The target is the Complex 1 LYR protein domain-containing protein from Diploscapter pachys, or possibly one domain of it.

Target sequence: MSSVAVSKQAVLRLYKDLQRAARQFPQLNYRAFAVRRVRDHFEKNRSLADQAQIAEQFEKGKKDLEAVRRQSAISLLLPHKKTVIEEQIAGRQ

Starting minibinder: MSEEEKEQILIFKIVILLYILDGPKEDLKKIAEILAKRDDEDAKIILKILEEIIWKSKEERKKILKKVVEKAKNYKSPDAEFMVEMAESQ

Predicted structure:
């Protein structure tokens, strides 16, 4: 496990990964909730200055990423409405 | 059944009940048939839960969801926390 201070680059990468995972929910309401939850968590933590608190929230965020990935994958097992963009891509093939 | 397995079942119940109460376009029997054709363990668990609730009324399903969410709050995993928060936001 890393013993070094959490970099801003690592935090930004985690945020992008979380948002990408949140966008995988096929249901509009669940996707909106997930995207909003990720944003709100990062905004709440933006002002943290204590390195121990930052590292703790970074580790929690990594666990959250895996949880969001698991839950969105489960939701994809159920039939869902495709977006207009998804239908247009399928129609071109 | 381990506590981890019990937690997993609760989370799957939340997923399915939220999906069904959101009003899917597909008939629930068709959804069961689609799941039955899959070979993965997650689909098998989801199918068993669906078979338990497919004949229950909308009101019965809402009551079950509330009970399942309350039980899931006893677990502190990131999966349980995420799904409880999602269910309560709906």
């Amino acid at each position: 496990m890393s013993s070094v201070a959490v970099s801003k680059q690592a935090v930004l990468r985690l945020y992008k990964d979380l948002q990408r995972a949140a966008r995988q929910f096929p249901q509009l309401n669940y996707r909106a909730f997930a995207v909003r939850r990720v944003r709100d968590h990062f905004e709440k933590n933006r002002s943290l200055a204590d390195q121990a608190q930052i590292a703790e929230q970074f580790e929690k965020g990594k666990k959250d990423l895996e949880a969001v990935r698991r839950q969105s994958a489960i939701s994809l097992l159920l039939p869902h409405k495709k977006t207009v963009i998804e239908e247009q891509i399928a129609g071109r093939q | 059944m381990s506590e981890e397995e019990k937690e997993q079942i609760l989370i799957f119940k939340i997923v399915i009940l939220l999906y069904i109460l959101d009003g899917p376009k597909e008939d629930l029997k068709k959804i069961a048939e689609i799941l039955a054709k899959r070979d993965d363990e997650d689909a098998k668990i989801i199918l068993k839960i669906l078979e338990e609730i497919i004949w229950k009324s909308k009101e019965e399903r809402k009551k079950i969801l509330k009970k399942v969410v309350e039980k899931a709050k006893n677990y502190k995993s990131p999966d349980a926390e995420f799904m409880v928060e999602m269910a309560e936001s709906q």

Every structure and binding outcome here is a computer prediction, not a measurement.

Q: Is D79N likely to strengthen binding?

A: No, it is predicted to weaken it greatly. Asp79, in the binder's fifth helix, rests against the target's Ala67, forms a salt bridge with Arg70 and hydrogen-bonds to Gln71. Asparagine has nearly the same shape but no charge, and the variant cannot be placed reliably on the target. The charge pairing with Arg70 probably matters.

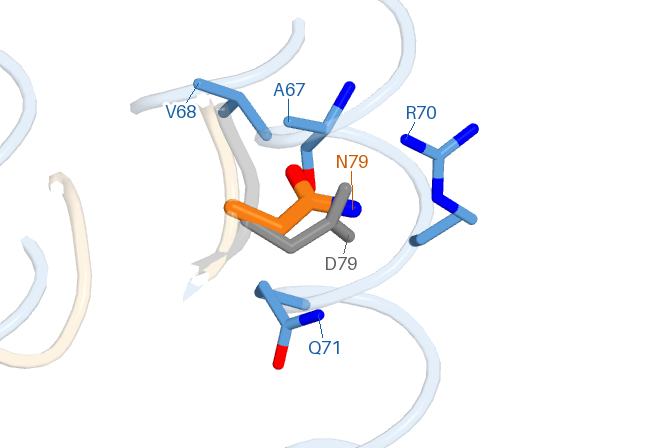
D79N near the target's Ala67, Arg70 and Gln71, with the old side chain gray, the new one orange and target residues blue. Throughout, dashed lines are the polar contacts of just the one model drawn; only those that persist from model to model count as bonds in the text.

Q: Would E85F bind better or worse than its parent, the best design so far?

A: Far worse, by prediction. The binder's Glu85, also in helix 5, lies against the target's Phe33 and pairs with Arg37. A new ring might suit Phe33, but it gives up the salt bridge, and no dependable pose emerges.

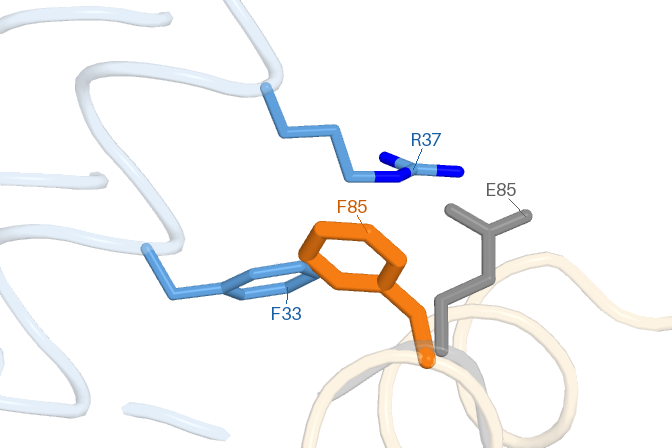
E85F beside the target's Phe33 and Arg37.

Q: Where does F82Y stand relative to the parent?

A: Far behind in predicted binding. Phe82 reaches from binder helix 5 into a largely hydrophobic pocket made by the target's Phe25, Phe33, Ala34, Arg37, Val68 and Gln71. Tyrosine adds only a hydroxyl, yet the docking becomes uncertain. The pocket may lack the room or a polar partner for that group.

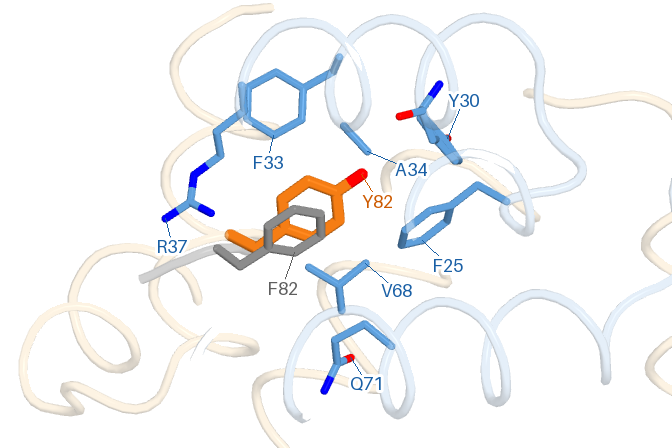
F82Y among the target's Phe25, Phe33, Ala34, Arg37, Val68 and Gln71.

Q: Is K25Y likely to improve binding?

A: No, the model expects a large loss. Lys25, in a binder loop, sits near the target's Lys81, so removing its charge could relieve repulsion. But tyrosine finds no lasting contact, and the binder adopts a different pose. The local contacts do not explain why.

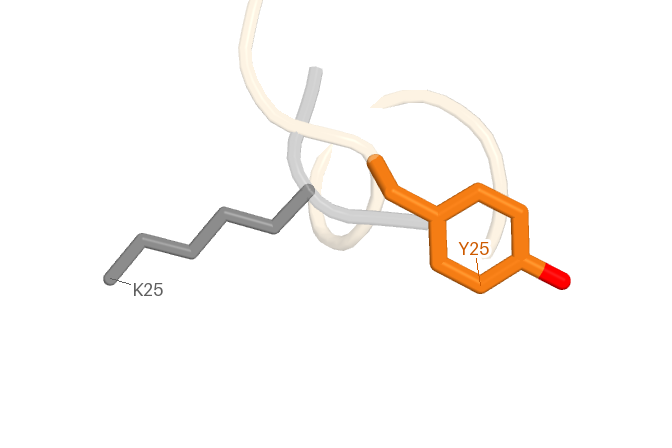
K25Y, with no target residue close enough to be drawn.

Q: Would F82P bind better or worse than the parent?

A: Much worse, as modelled. Proline cannot fill the pocket that the binder's Phe82 occupies between the target's Phe25, Phe33 and Val68, and it tends to disrupt helices. Either effect could explain why no reliable complex appears.

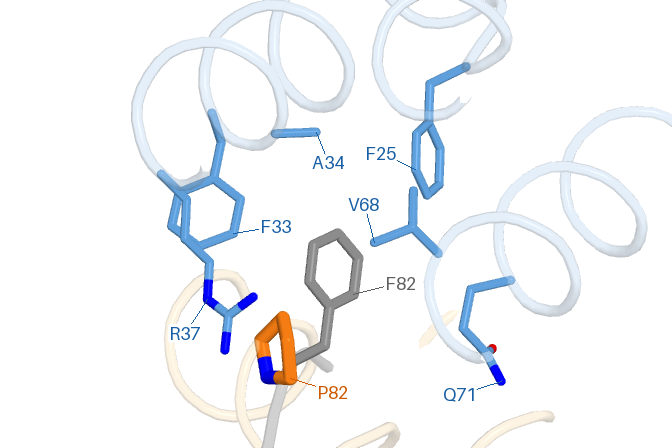
F82P facing the target's Phe25, Phe33, Ala34, Arg37, Val68 and Gln71.

Q: How does S89L compare with the parent?

A: It falls far behind in the prediction. Ser89, at the end of binder helix 5, touches the target's Phe33. Leucine would seem a natural neighbour for an aromatic ring, but the variant has no trustworthy pose. Perhaps only a small side chain fits here.

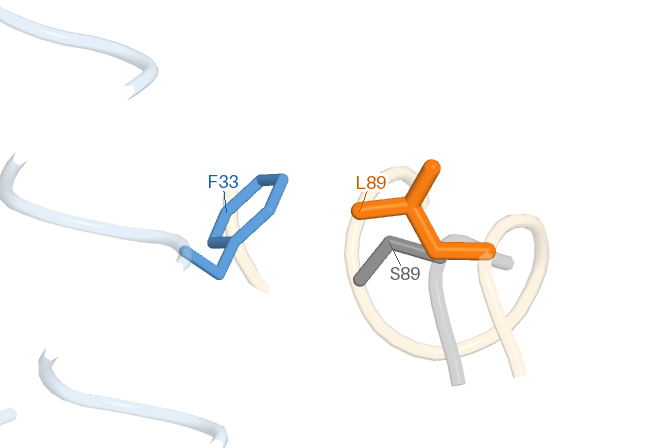
S89L next to the target's Phe33.

Q: Is E85R likely to strengthen binding?

A: No, predicted binding drops sharply. This step puts a positive charge where the binder's glutamate paired with the target's Arg37, and the pose becomes unresolved. Repulsion may contribute, but neutral phenylalanine also fared badly, so the lost salt bridge is the simpler explanation.

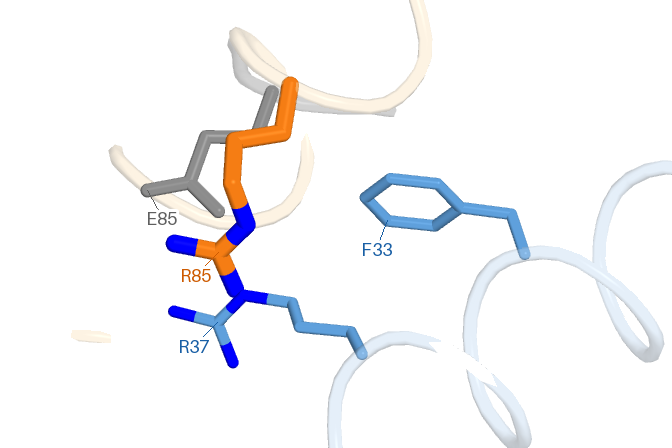
E85R alongside the target's Phe33 and Arg37.

Q: Would M83F bind better or worse than the parent?

A: It is expected to bind far worse. Met83, in binder helix 5, lies against the target's Gln71, and with phenylalanine there the model finds no convincing arrangement. A rigid ring may not fit where flexible methionine does, especially as Gln71 also meets the binder's Asp79 and Phe82.

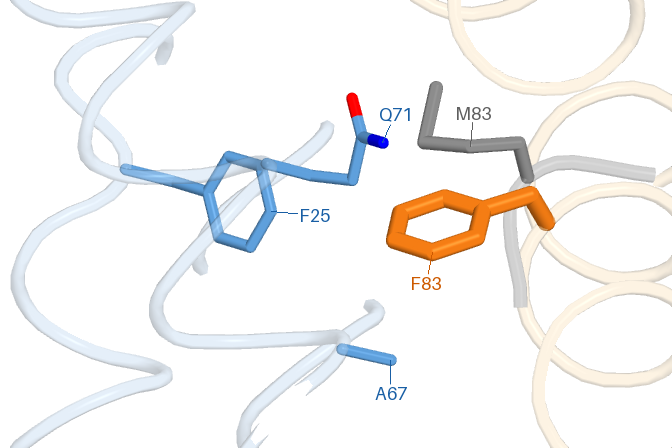
M83F near the target's Phe25, Ala67 and Gln71.

Q: Where does D22Q stand relative to the parent?

A: Ahead in predicted binding. Asp22, in the binder's first helix, only grazes the target's Asn29 and Tyr30, whereas glutamine settles against Tyr30. Being longer and uncharged, it probably lies more comfortably along the ring. Elsewhere, the binder's Ile16 gains contact with the target's Leu78, and the binder's Arg38 with Leu77. D22Q is carried forward into the new parent.

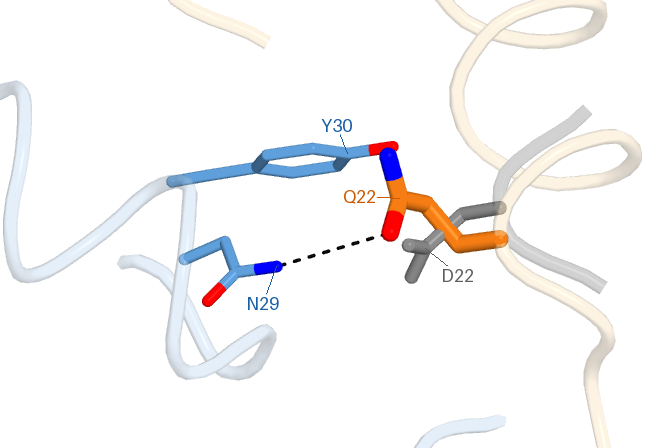
D22Q beside the target's Asn29 and Tyr30.

Q: Is M86F likely to tighten binding?

A: No, it is predicted to loosen it greatly. Met86, in binder helix 5, nestles among the target's Phe25, Tyr30 and Phe33. Phenylalanine keeps the last two but trades Phe25 for Asn29. Tyr30 also loses its hydrogen bond to the backbone of the binder's Leu18 and its contact with the binder's Gln90. The stiff ring seems to disturb a cluster that methionine adapts to.

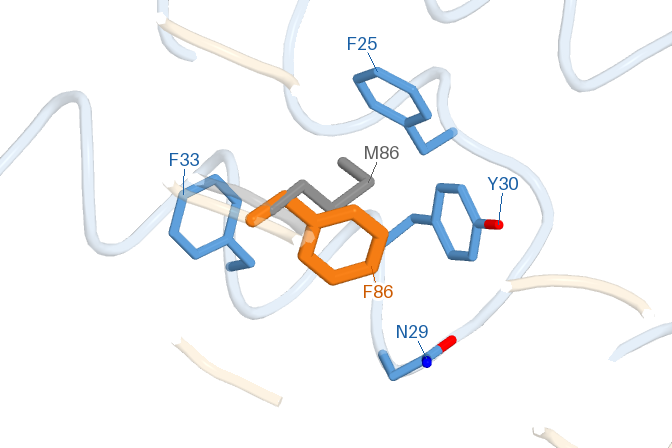
M86F among the target's Phe25, Asn29, Tyr30 and Phe33.

Q: Would G23R bind better or worse than the parent?

A: Far worse, the model predicts. Gly23, in the loop after binder helix 1, has no persistent target contact, and arginine merely brushes the target's Pro26, Gln27, Tyr30 and Ser75. Meanwhile the binder's Ile16 and Arg38 lose the target's Leu78 and Leu77, and the backbone of binder Tyr19 loses a hydrogen bond to target Tyr30. Glycine may allow a turn that keeps these residues in place.

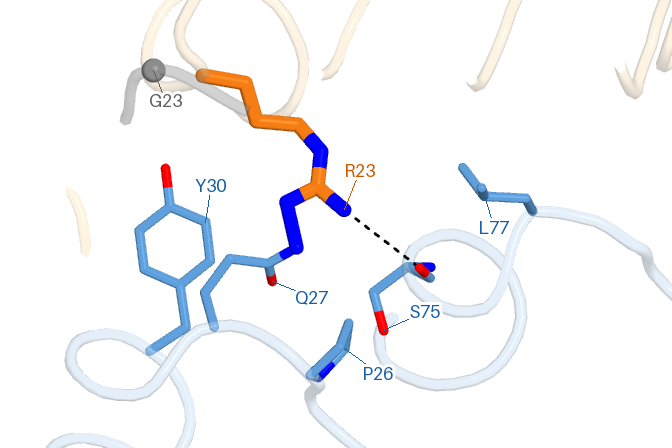
G23R near the target's Pro26, Gln27, Tyr30 and Ser75.

Q: How does E85K compare with the parent?

A: Its predicted binding trails by a wide margin. Lysine could offer the target's Phe33 a hydrocarbon stem, but it cannot pair with Arg37, and again no reliable pose results. An aromatic residue and both basic ones now point to a need for negative charge at binder position 85.

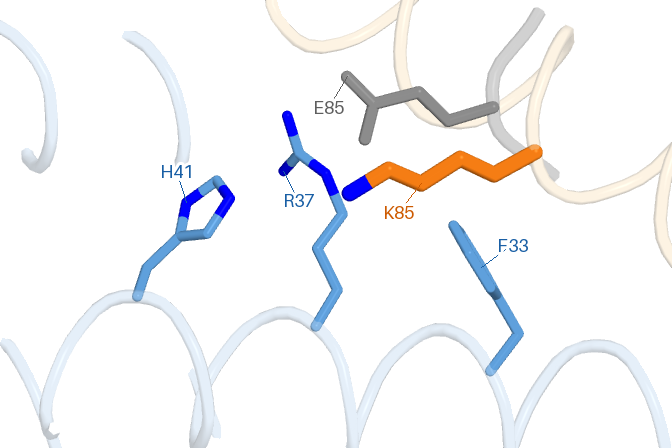
E85K with the target's Phe33, Arg37 and His41.

Q: Is Y19F likely to strengthen binding?

A: No, a large weakening is predicted. Tyr19, in binder helix 1, leans on the target's Leu78 and Pro79. Its backbone hydrogen-bonds to the target's Tyr30, and its hydroxyl to the backbone of Pro79. Phenylalanine removes only the hydroxyl, yet leaves the placement in doubt, suggesting that this bond helps anchor the helix.

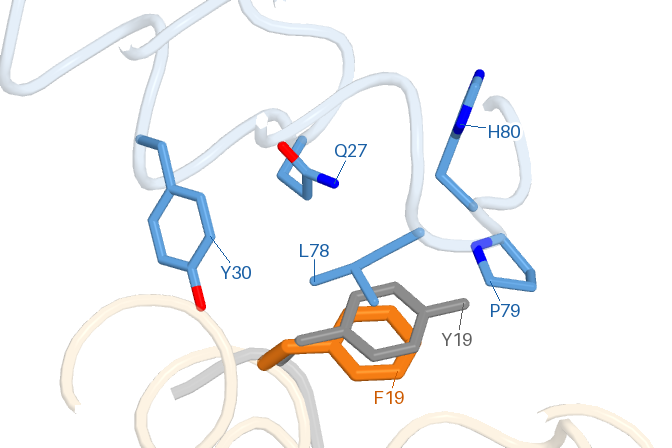
Y19F near the target's Tyr30, Leu78 and Pro79.

Q: Would D40Y bind better or worse than the parent?

A: Much worse, as computed. Asp40, in a binder loop, makes only glancing contact with the target's Leu77. Tyrosine offers more hydrophobic surface but holds on to nothing. The pose shifts, and the binder's Pro78 loses the target's Lys63. The ring may unsettle the loop, though the contacts leave the cause open.

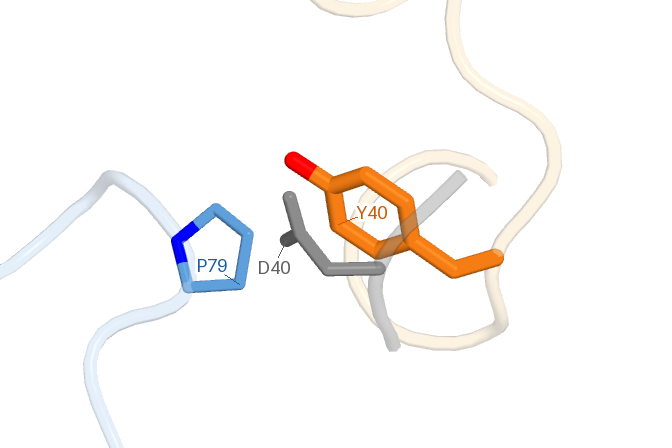
D40Y with the target's Pro79.

Q: Where does R38K stand relative to the parent?

A: Ahead, according to the prediction. At this binder loop position, both arginine and lysine lie against the target's Leu77, so the visible changes are elsewhere. The binder's Asp40 now rests on Leu77 too, and its Gln90 touches and hydrogen-bonds to the target's Asn29, although its Ile16 loses Leu78. Lysine's smaller tip may let the binder seat more closely. R38K joins D22Q in the parent.

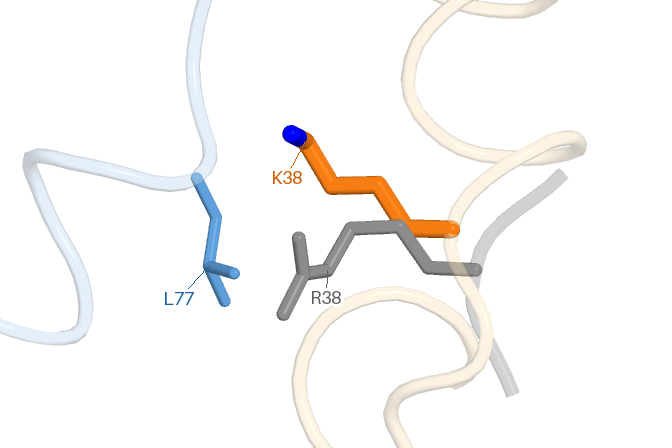
R38K against the target's Leu77.

Q: Is I11A likely to improve binding?

A: No, it is predicted to weaken it. Ile11, in binder helix 1, hardly reaches the target's Gln71, and the same is true of alanine. Other contacts rearrange: the binder's Leu35 moves from the target's Leu78 to Leu77, and its Ile34 loses Pro79, while its Asp42 and Ile46 gain Ile74. Isoleucine may support the binder's own packing, so shrinking it could reshape the binding face.

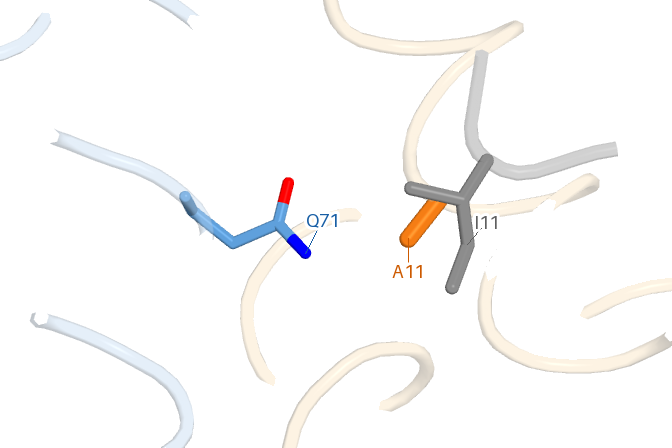
I11A near the target's Gln71.

The best design overall carries D22Q and R38K. It has a confidently modelled interface and is predicted to bind far better than the starting design.

Final sequence: MSEEEKEQILIFKIVILLYILQGPKEDLKKIAEILAKKDDEDAKIILKILEEIIWKSKEERKKILKKVVEKAKNYKSPDAEFMVEMAESQ

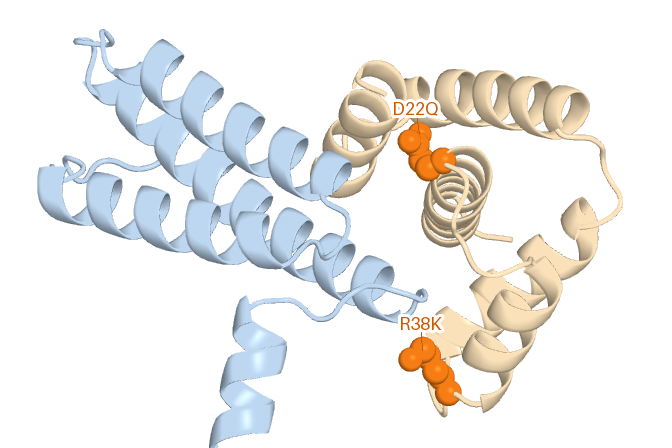
The final complex, with the target pale blue, the binder pale orange and the side chains changed by D22Q and R38K as orange spheres.

For this target, the predictions favor a binder whose fifth helix puts phenylalanine at 82 into the hydrophobic pocket, flanked by acidic residues at 79 and 85 that pair with the target's Arg70 and Arg37. They prefer flexible methionines at 83 and 86 and a small serine at 89.

In binder helix 1, they favor tyrosine at 19, with its hydroxyl reaching the backbone of the target's Pro79, and glutamine at 22, which lies on the target's Tyr30 and, in the final model, hydrogen-bonds to Asn29. The binder's Phe12, Val15, Ile31, Ile34 and Leu35, never varied here, cover the hydrophobic stretch formed by the target's Ile74, Leu78 and Pro79. Lysine at 38 and aspartate at 40 are favored beside the target's Leu77.

The predictions argue against removing either salt bridge, adding a hydroxyl or placing proline at 82, and putting bulkier side chains at 83, 86 or 89. They also discourage replacing the binder's Gly23 with arginine, putting tyrosine at 25 or 40, and trimming its Ile11, even though those positions have little direct contact with the target.